Mutational series of a minibinder against a BS_ykrK family protein

The target is a BS_ykrK family protein from Apilactobacillus.

Target sequence: MNSKYTKWQDQMKEVTLPKWEELPKFDLYMDQLVAVVNEAIGPLGMDTVTKSMVNNYVKNKATFAPVKKKYQTVHVADIIIISLLKPVFSIKDIRRGIDEITKQQFPKQAYDEFIEMLVQKLHHIADGKSVANNDSEIEQLLSSIADTIVNRLIANEIFEDMIYE

Starting binder sequence: MTKKERLKLGEKVFRALTAIAKAIVDELKAAGVDEDLTNNLDDGLSYAILRTYNDISNVDDDFNVDDEDDDD

The two are predicted to dock like this:
């Protein structure tokens, strides 16, 4: 592993994401919404959320439309979740997943449990298994890609079990 | 009903439902209902209210940020 990857692992040991109670409890205009979301996800190196992306999420019903151009805590939470999952899942599937989970759990509870689980996993990245030849970046990449594929397949099967009936 | 009339109705309903939800949550807190359940319910009501607002306001395929005409 190179020193850049090790430095990133050290940064992840201290990373935080806001719980629901730490999100703004007041209505936000678009500029404020984007600022809050980007402050939350920026330390993870996620792509910056833009006004155009938020408008696209509303247009495609990935999140709810604002009321009188103001966004609520639910929108902030939705857009944080979309931003975290977008590299792996389509925004259509992300919305379906949020809707299905929130049929069974309150939104705050579901959000907080996921955020806590994600943050715990990020804090312990260094505890994860290294490729046997720790110096091979290609082997680490392929192992990580394979793990990503397997975990996505598992998540899809679990989700299908929840909605299949 | 026009698109503007549906938006105004949606805003009125949103405001009314939000006030009712607050009253429900306040009553449960005063009755000593578990704080976690009460907070979860409050946020769950917010979800339901937003969905109702969207349904009443008729935010559909014809409505987008690039289209400023309501009836055209």
């Amino acid at each position: 592993m190179n020193s850049k990857y090790t430095k990133w692992q050290d940064q992840m040991k201290e990373v935080t994401l806001p719980k629901w109670e730490e999100l703004p409890k007041f209505d936000l205009y678009m500029d404020q919404l984007v600022a809050v979301v980007n402050e939350a996800i920026g330390p993870l190196g996620m792509d910056t959320v833009t006004k155009s992306m938020v408008n696209n999420y509303v247009k495609n019903k990935a999140t709810f439309a604002p009321v009188k151009k103001k966004y609520q805590t639910v929108h902030v939470a939705d857009i944080i979740i979309i931003s975290l999952l977008k590299p792996v899942f389509s925004i259509k599937d992300i919305r379906r997943g949020i809707d299905e989970i929130t049929k069974q759990q309150f939104p705050k509870q579901a959000y907080d449990e996921f955020i806590e689980m994600l943050v715990q996993k990020l804090h312990h990245i260094a505890d994860g298994k290294s490729v046997a030849n720790n110096d091979s970046e290609i082997e680490q990449l392929l192992s990580s890609i394979a793990d990503t594929i397997v975990n996505r397949l598992i998540a899809n099967e679990i989700f299908e079990d929840m909605i299949y009936e | 009903m026009t698109k503007k009339e549906r938006l105004k109705l949606g805003e009125k309903v949103f405001r009314a439902l939000t006030a009712i939800a607050k009253a429900i949550v306040d009553e449960l807190k005063a009755a000593g209902v578990d704080e976690d359940l009460t907070n979860n319910l409050d946020d769950g009501l917010s979800y339901a209210i937003l969905r109702t607002y969207n349904d009443i306001s008729n935010v559909d395929d014809d409505f987008n940020v690039d289209d400023e005409d309501d009836d055209d």

All structures and changes in binding described here are computed predictions, not measurements.

The first trial introduces N64G into the starting binder, which serves as the initial working design. Binder N64 lies in a loop and makes no lasting contact with the target. Predicted binding strength for the variant seems level with the working design. The glycine also stays clear of the target, and a contact between binder L37 and target F106 disappears at no evident cost. The mutation is not retained.

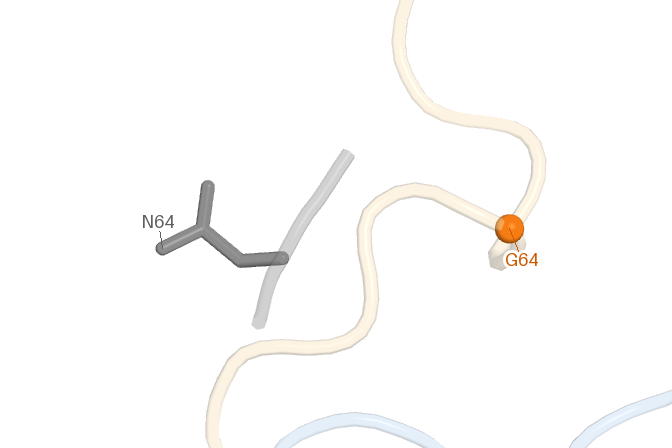
N64G, with the old binder laid onto the new pose, shows the old side chain in gray and the new residue in orange; target residues, blue in close-ups, are too distant to be drawn. Throughout, dashed lines are the polar contacts of just the one model drawn; the text goes by what most predictions agree on, which may be fewer bonds.

E11D/Y47K/L50F alters both binder helices. In helix 1, E11 rests against target K68. In helix 2, Y47 contacts target F64, V74, I98 and P107 and hydrogen-bonds to D78, while L50 meets target F64, Q72, V74 and H75. After these mutations, the binder is expected to lose affinity relative to the working design. The complex cannot be modelled reliably. A lysine may be poorly suited to largely nonpolar surroundings, or the phenylalanine may be too large, but the effects cannot be separated. The set is discarded.

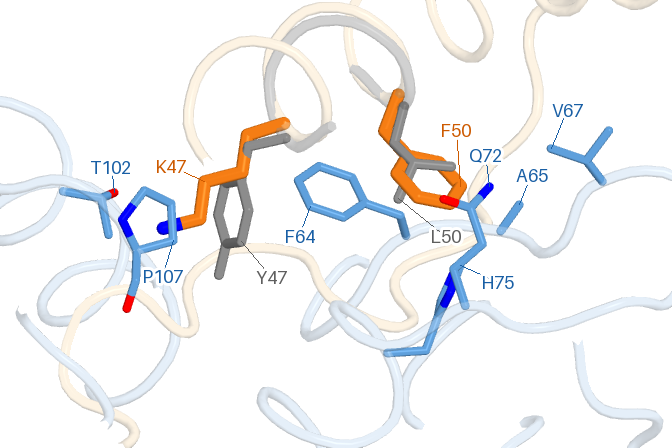
L50F and Y47K, laid onto the earlier design's pose, near target F64, Q72, H75 and P107.

F14V replaces a helix 1 ring that lies against target V67 and Q72. In the model, this renders the binder no more or less sticky toward the target. The shorter valine makes no persistent contact, while binder N54 now reaches target A65. The packing of the ring thus appears dispensable, though the working design keeps F14.

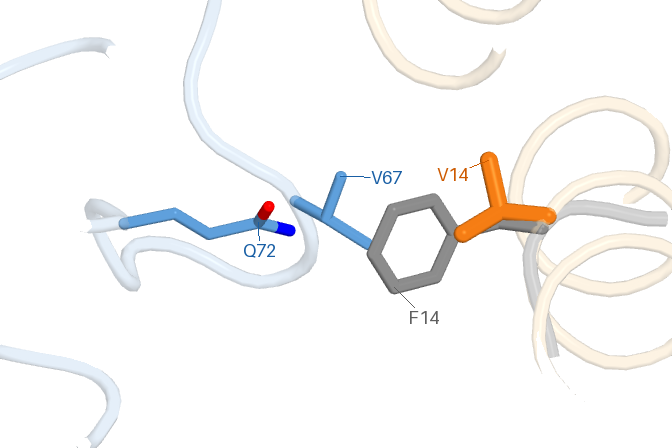
F14V beside target V67 and Q72.

E11N/F14H/L41I changes the helix 1 residues facing target K68, V67 and Q72, along with helix 2 residue L41, which only grazes target F106. Given these mutations, the binder is predicted to bind no differently. Its placement on the target is uncertain, so contacts cannot explain the result, and the set is not kept.

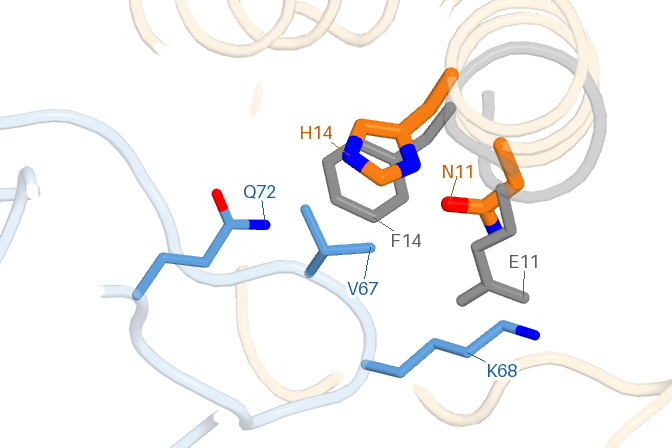
F14H and E11N with target V67, K68 and Q72.

Y53F removes the hydroxyl from a helix 2 tyrosine that leans on target V67. The computed affinity, set against the working design, comes out even. Phenylalanine preserves the contact, suggesting that the ring is sufficient for it. Y53 stays in place.

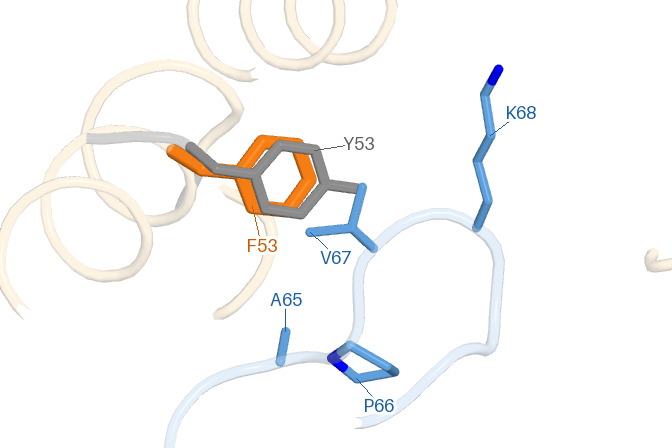
Y53F alongside target A65, P66, V67 and K68.

In L41I/N54S/D61G, the first two mutations fall in helix 2, where L41 skims target F106 and N54 rests on target F64. The third replaces a loop aspartate with no regular target partner. Put simply, the combination is predicted to make the binder stick far more tightly. I41 now sits against target F106, S54 contacts target F64 and A65 and hydrogen-bonds to the A65 backbone, and G61 brushes target K59 and K61. Binder Y53 and F63 also gain contact with target A65, and binder N58 hydrogen-bonds to the backbone of target V58, although binder F14 loses target Q72.

A closer fit along the target loop around A65 is a plausible cause, but no single mutation can be credited. L41I brought no net gain in its previous combination, which leaves its role here open. This variant becomes the working design.

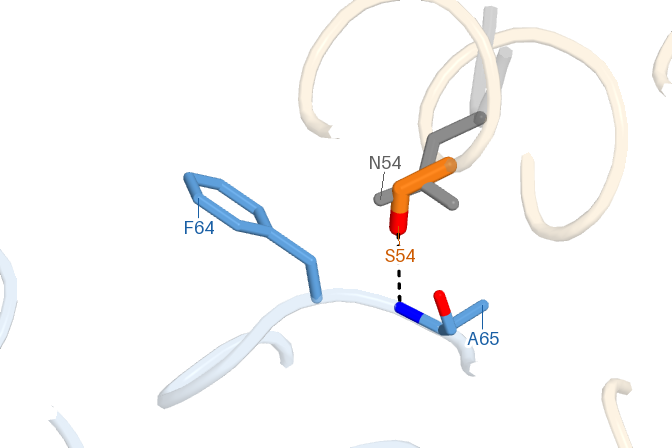
N54S next to target F64 and A65.

S54F exchanges the serine that touches target F64 and bonds to the A65 backbone for an aromatic residue. Modelled binding strength seems far lower than for the working design. No dependable pose emerges, but phenylalanine cannot form the side-chain hydrogen bond and is probably too bulky for a site so near the target backbone. The mutation is rejected.

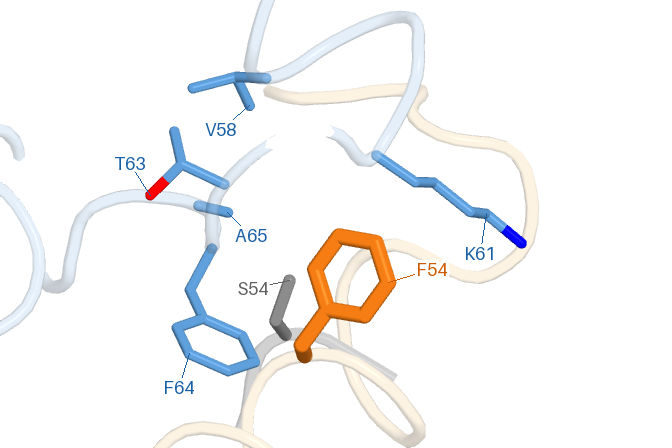
S54F among target V58, K61, T63, F64 and A65.

D70A affects the binder's acidic C-terminal tail, where D70 forms a salt bridge with target K69. After the mutation, the binder shows parity in predicted affinity with the working design. Alanine has no stable contact, so the bridge apparently contributes little, as is common for charge pairs on flexible, exposed segments. The working design is unchanged.

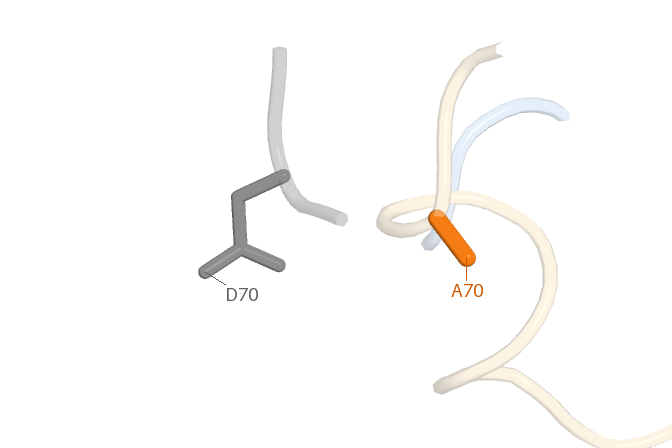
D70A, with the old binder laid onto the new pose and no target residue near enough to draw.

E11N alone replaces the helix 1 glutamate lying against target K68 with a shorter, neutral residue. By prediction, it leaves the binder neither more nor less sticky. The asparagine only glances off target V67, which suggests that the original contact with K68 matters little. It is not carried forward.

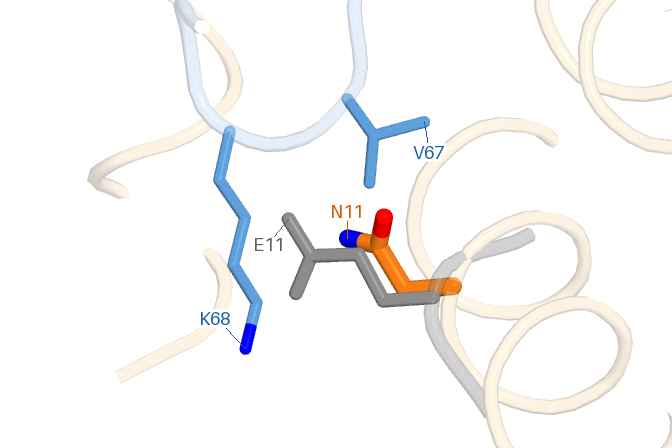
E11N near target V67 and K68.

R51I changes a helix 2 arginine that contacts target F64 and forms a salt bridge with target D99, while lying near the like charge of target R95. If given this mutation, the binder is expected to bind worse. Isoleucine still meets F64 but cannot pair with D99. Binder Y47 gains packing and a hydrogen bond with target T102, whereas binder L50 and S54 lose their packing against target V74 and A65, respectively. The lost bridge and looser packing probably outweigh any relief from repulsion, and R51 is kept.

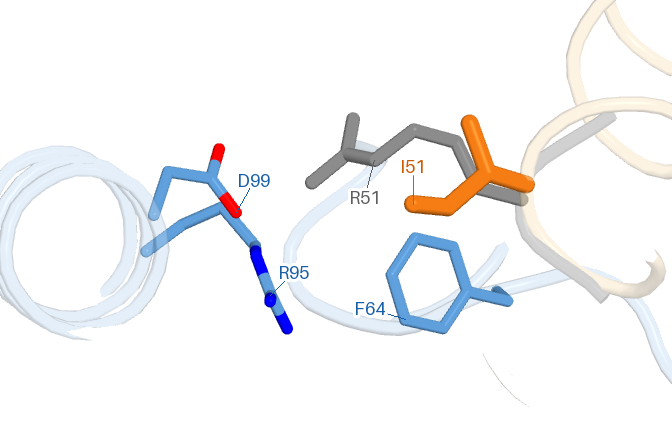
R51I with target F64, R95 and D99.

S54W puts tryptophan in place of the helix 2 serine that engages target F64 and A65. The predicted affinity, set against the working design, comes out far behind. The binder cannot be placed with confidence; as with phenylalanine, a large ring likely finds too little room against the target loop. The variant is dropped.

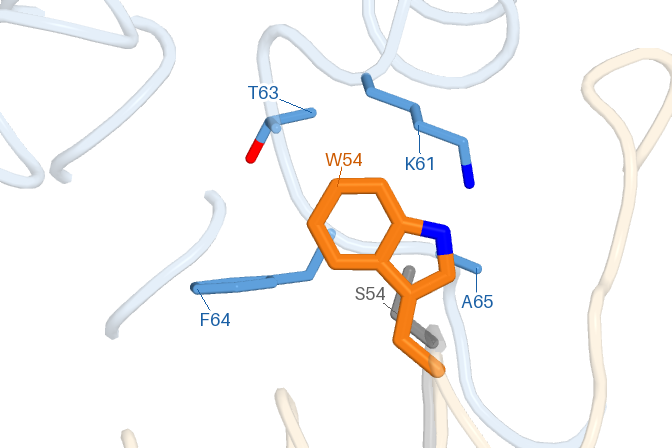
S54W beside target K61, T63, F64 and A65.

E68H alters a tail glutamate in marginal contact with target K69. In short, the modelled binder sticks to the target just as before. Histidine settles against target K68, but this peripheral contact seems to bring no net benefit, and the mutation is not adopted.

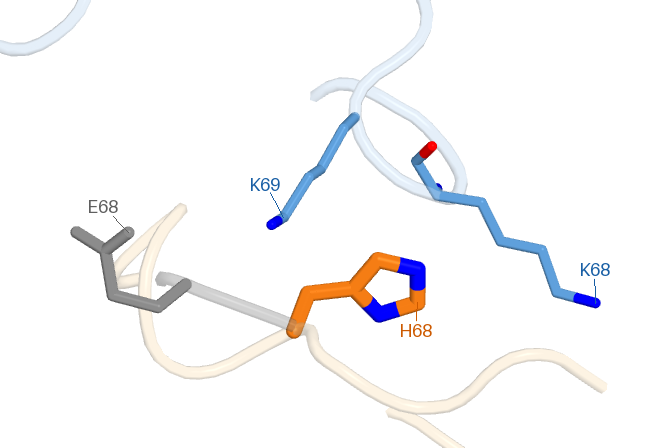
E68H near target K68 and K69, with the old binder laid onto the new pose.

E11N/F63D/V65D combines the helix 1 change opposite target K68 with two loop mutations. Binder F63 lies against target V58, A65 and P66, and binder V65 lightly touches target N55, P66 and Y71. Computed binding strength seems level with the working design. The pose shifts: D65 forms a salt bridge with target K69, while D63 just reaches target N55 and N11 skims target V67 and K68. Binder Y47 gains a hydrogen bond to target D99, and binder N58 trades its bond to the target V58 backbone for one to target K61. Binder Y53 loses target A65, and binder V59 loses its backbone bond to target K61. These gains and losses may cancel, and the set is not retained.

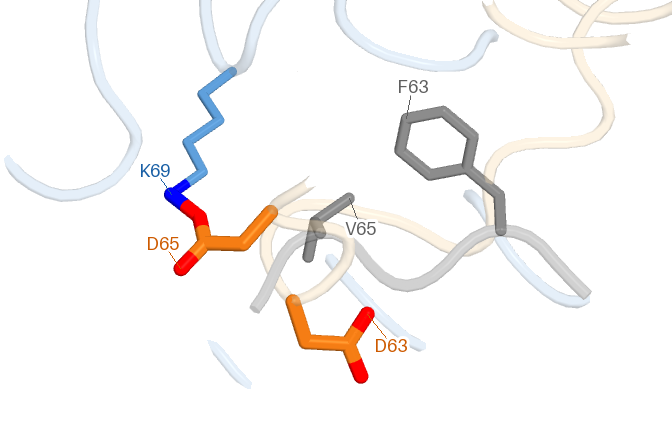
F63D and V65D with target K69, the old binder laid onto the new pose.

S54D places a negative charge where the serine contacts target F64 and hydrogen-bonds to the A65 backbone. After this mutation, the binder is predicted to gain affinity over the working design. Aspartate keeps both interactions and adds a salt bridge with target K61. Elsewhere, binder Y47 bonds to target D99 and binder D72 pairs with target K68, while the backbone bond from binder V59 to target K61 is lost. Aspartate is probably compact enough to fit while also complementing the nearby lysine. S54D joins the working design.

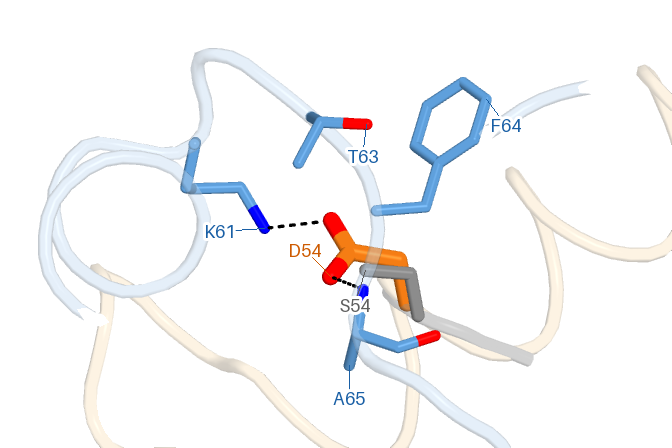
S54D beside target K61, T63, F64 and A65.

D43A shortens a helix 2 aspartate that contacts target W20 and K108 and hydrogen-bonds to W20. In the calculation, it renders the binder stickier toward the target. Alanine gives up the hydrogen bond but still touches both residues. Binder N39 now meets target K108 and binder N40 bonds to the backbone of target Q109, although the bridge from binder D72 to target K68 is lost. Stripping water from the carboxylate may have cost more than its hydrogen bond returned, and a smaller residue may let the helix seat better. D43A is carried forward.

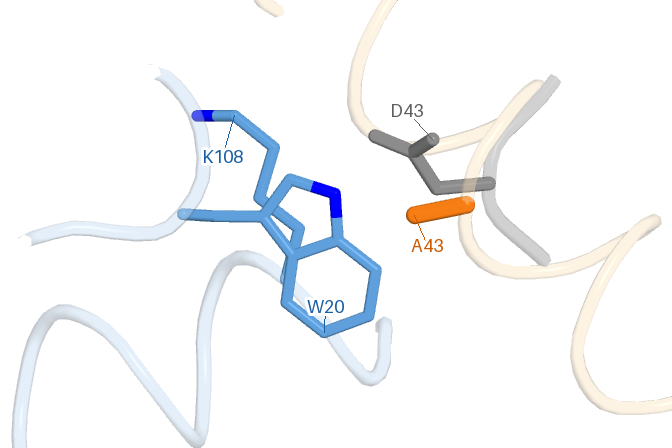
D43A with target W20 and K108.

D54Y replaces the aspartate that pairs with target K61, touches target F64 and bonds to the A65 backbone. Put simply, the binder is expected to stick far less tightly than the working design. Tyrosine lies against K61 and F64 but makes neither polar interaction. Also lost are the salt bridge from binder E11 to target K68, the contact of binder Y53 with target A65, and the bond from binder N58 to target V58. As inferred for the other aromatics, the ring likely disturbs the fit around it. D54 is kept.

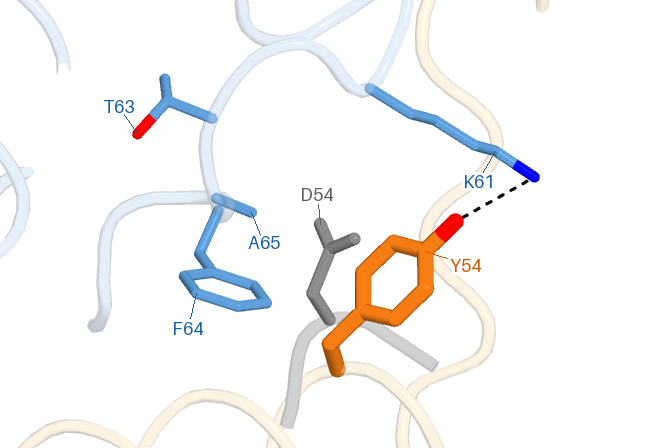
D54Y beside target K61, T63, F64 and A65.

The best design in the series carries L41I/D43A/N54D/D61G relative to the start. It is predicted to bind far better than the starting binder, and its interface is modelled with confidence.

Final binder sequence: MTKKERLKLGEKVFRALTAIAKAIVDELKAAGVDEDLTNNIDAGLSYAILRTYDDISNVDGDFNVDDEDDDD

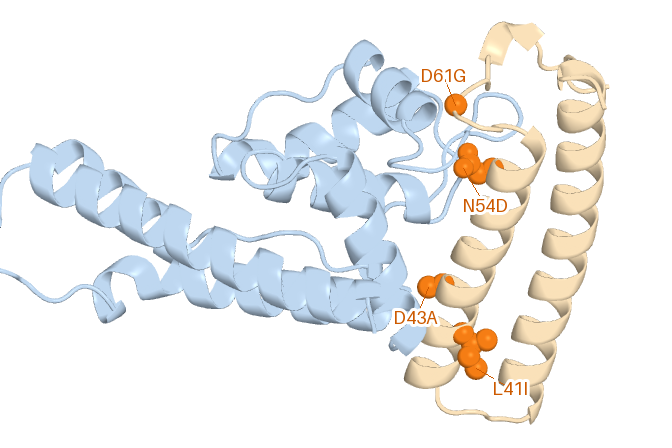
The whole final complex, with the target in pale blue, the binder in pale orange and side chains that differ from the start as orange spheres.

The predictions favor an interface carried by binder helix 2. Y47 and L50 cover the nonpolar patch around target F64 and V74 and are best left intact, although they were changed only together and alongside E11D. Flanking charges should complement the target, with arginine at binder position 51 for target D99 and aspartate at 54 for target K61. Position 54 appears to need a compact side chain that can hydrogen-bond to the backbone of target A65. Alanine is preferred to aspartate at binder position 43, against target W20 and K108, while binder I41 and G61 are supported only as part of a combination.

The mutations tried at binder positions 11, 14 and 53 and in the tail offer little predicted benefit, even when they create contacts. The changes to avoid are trading the charge at position 51 for a nonpolar isoleucine and, above all, placing a bulky aromatic residue at position 54.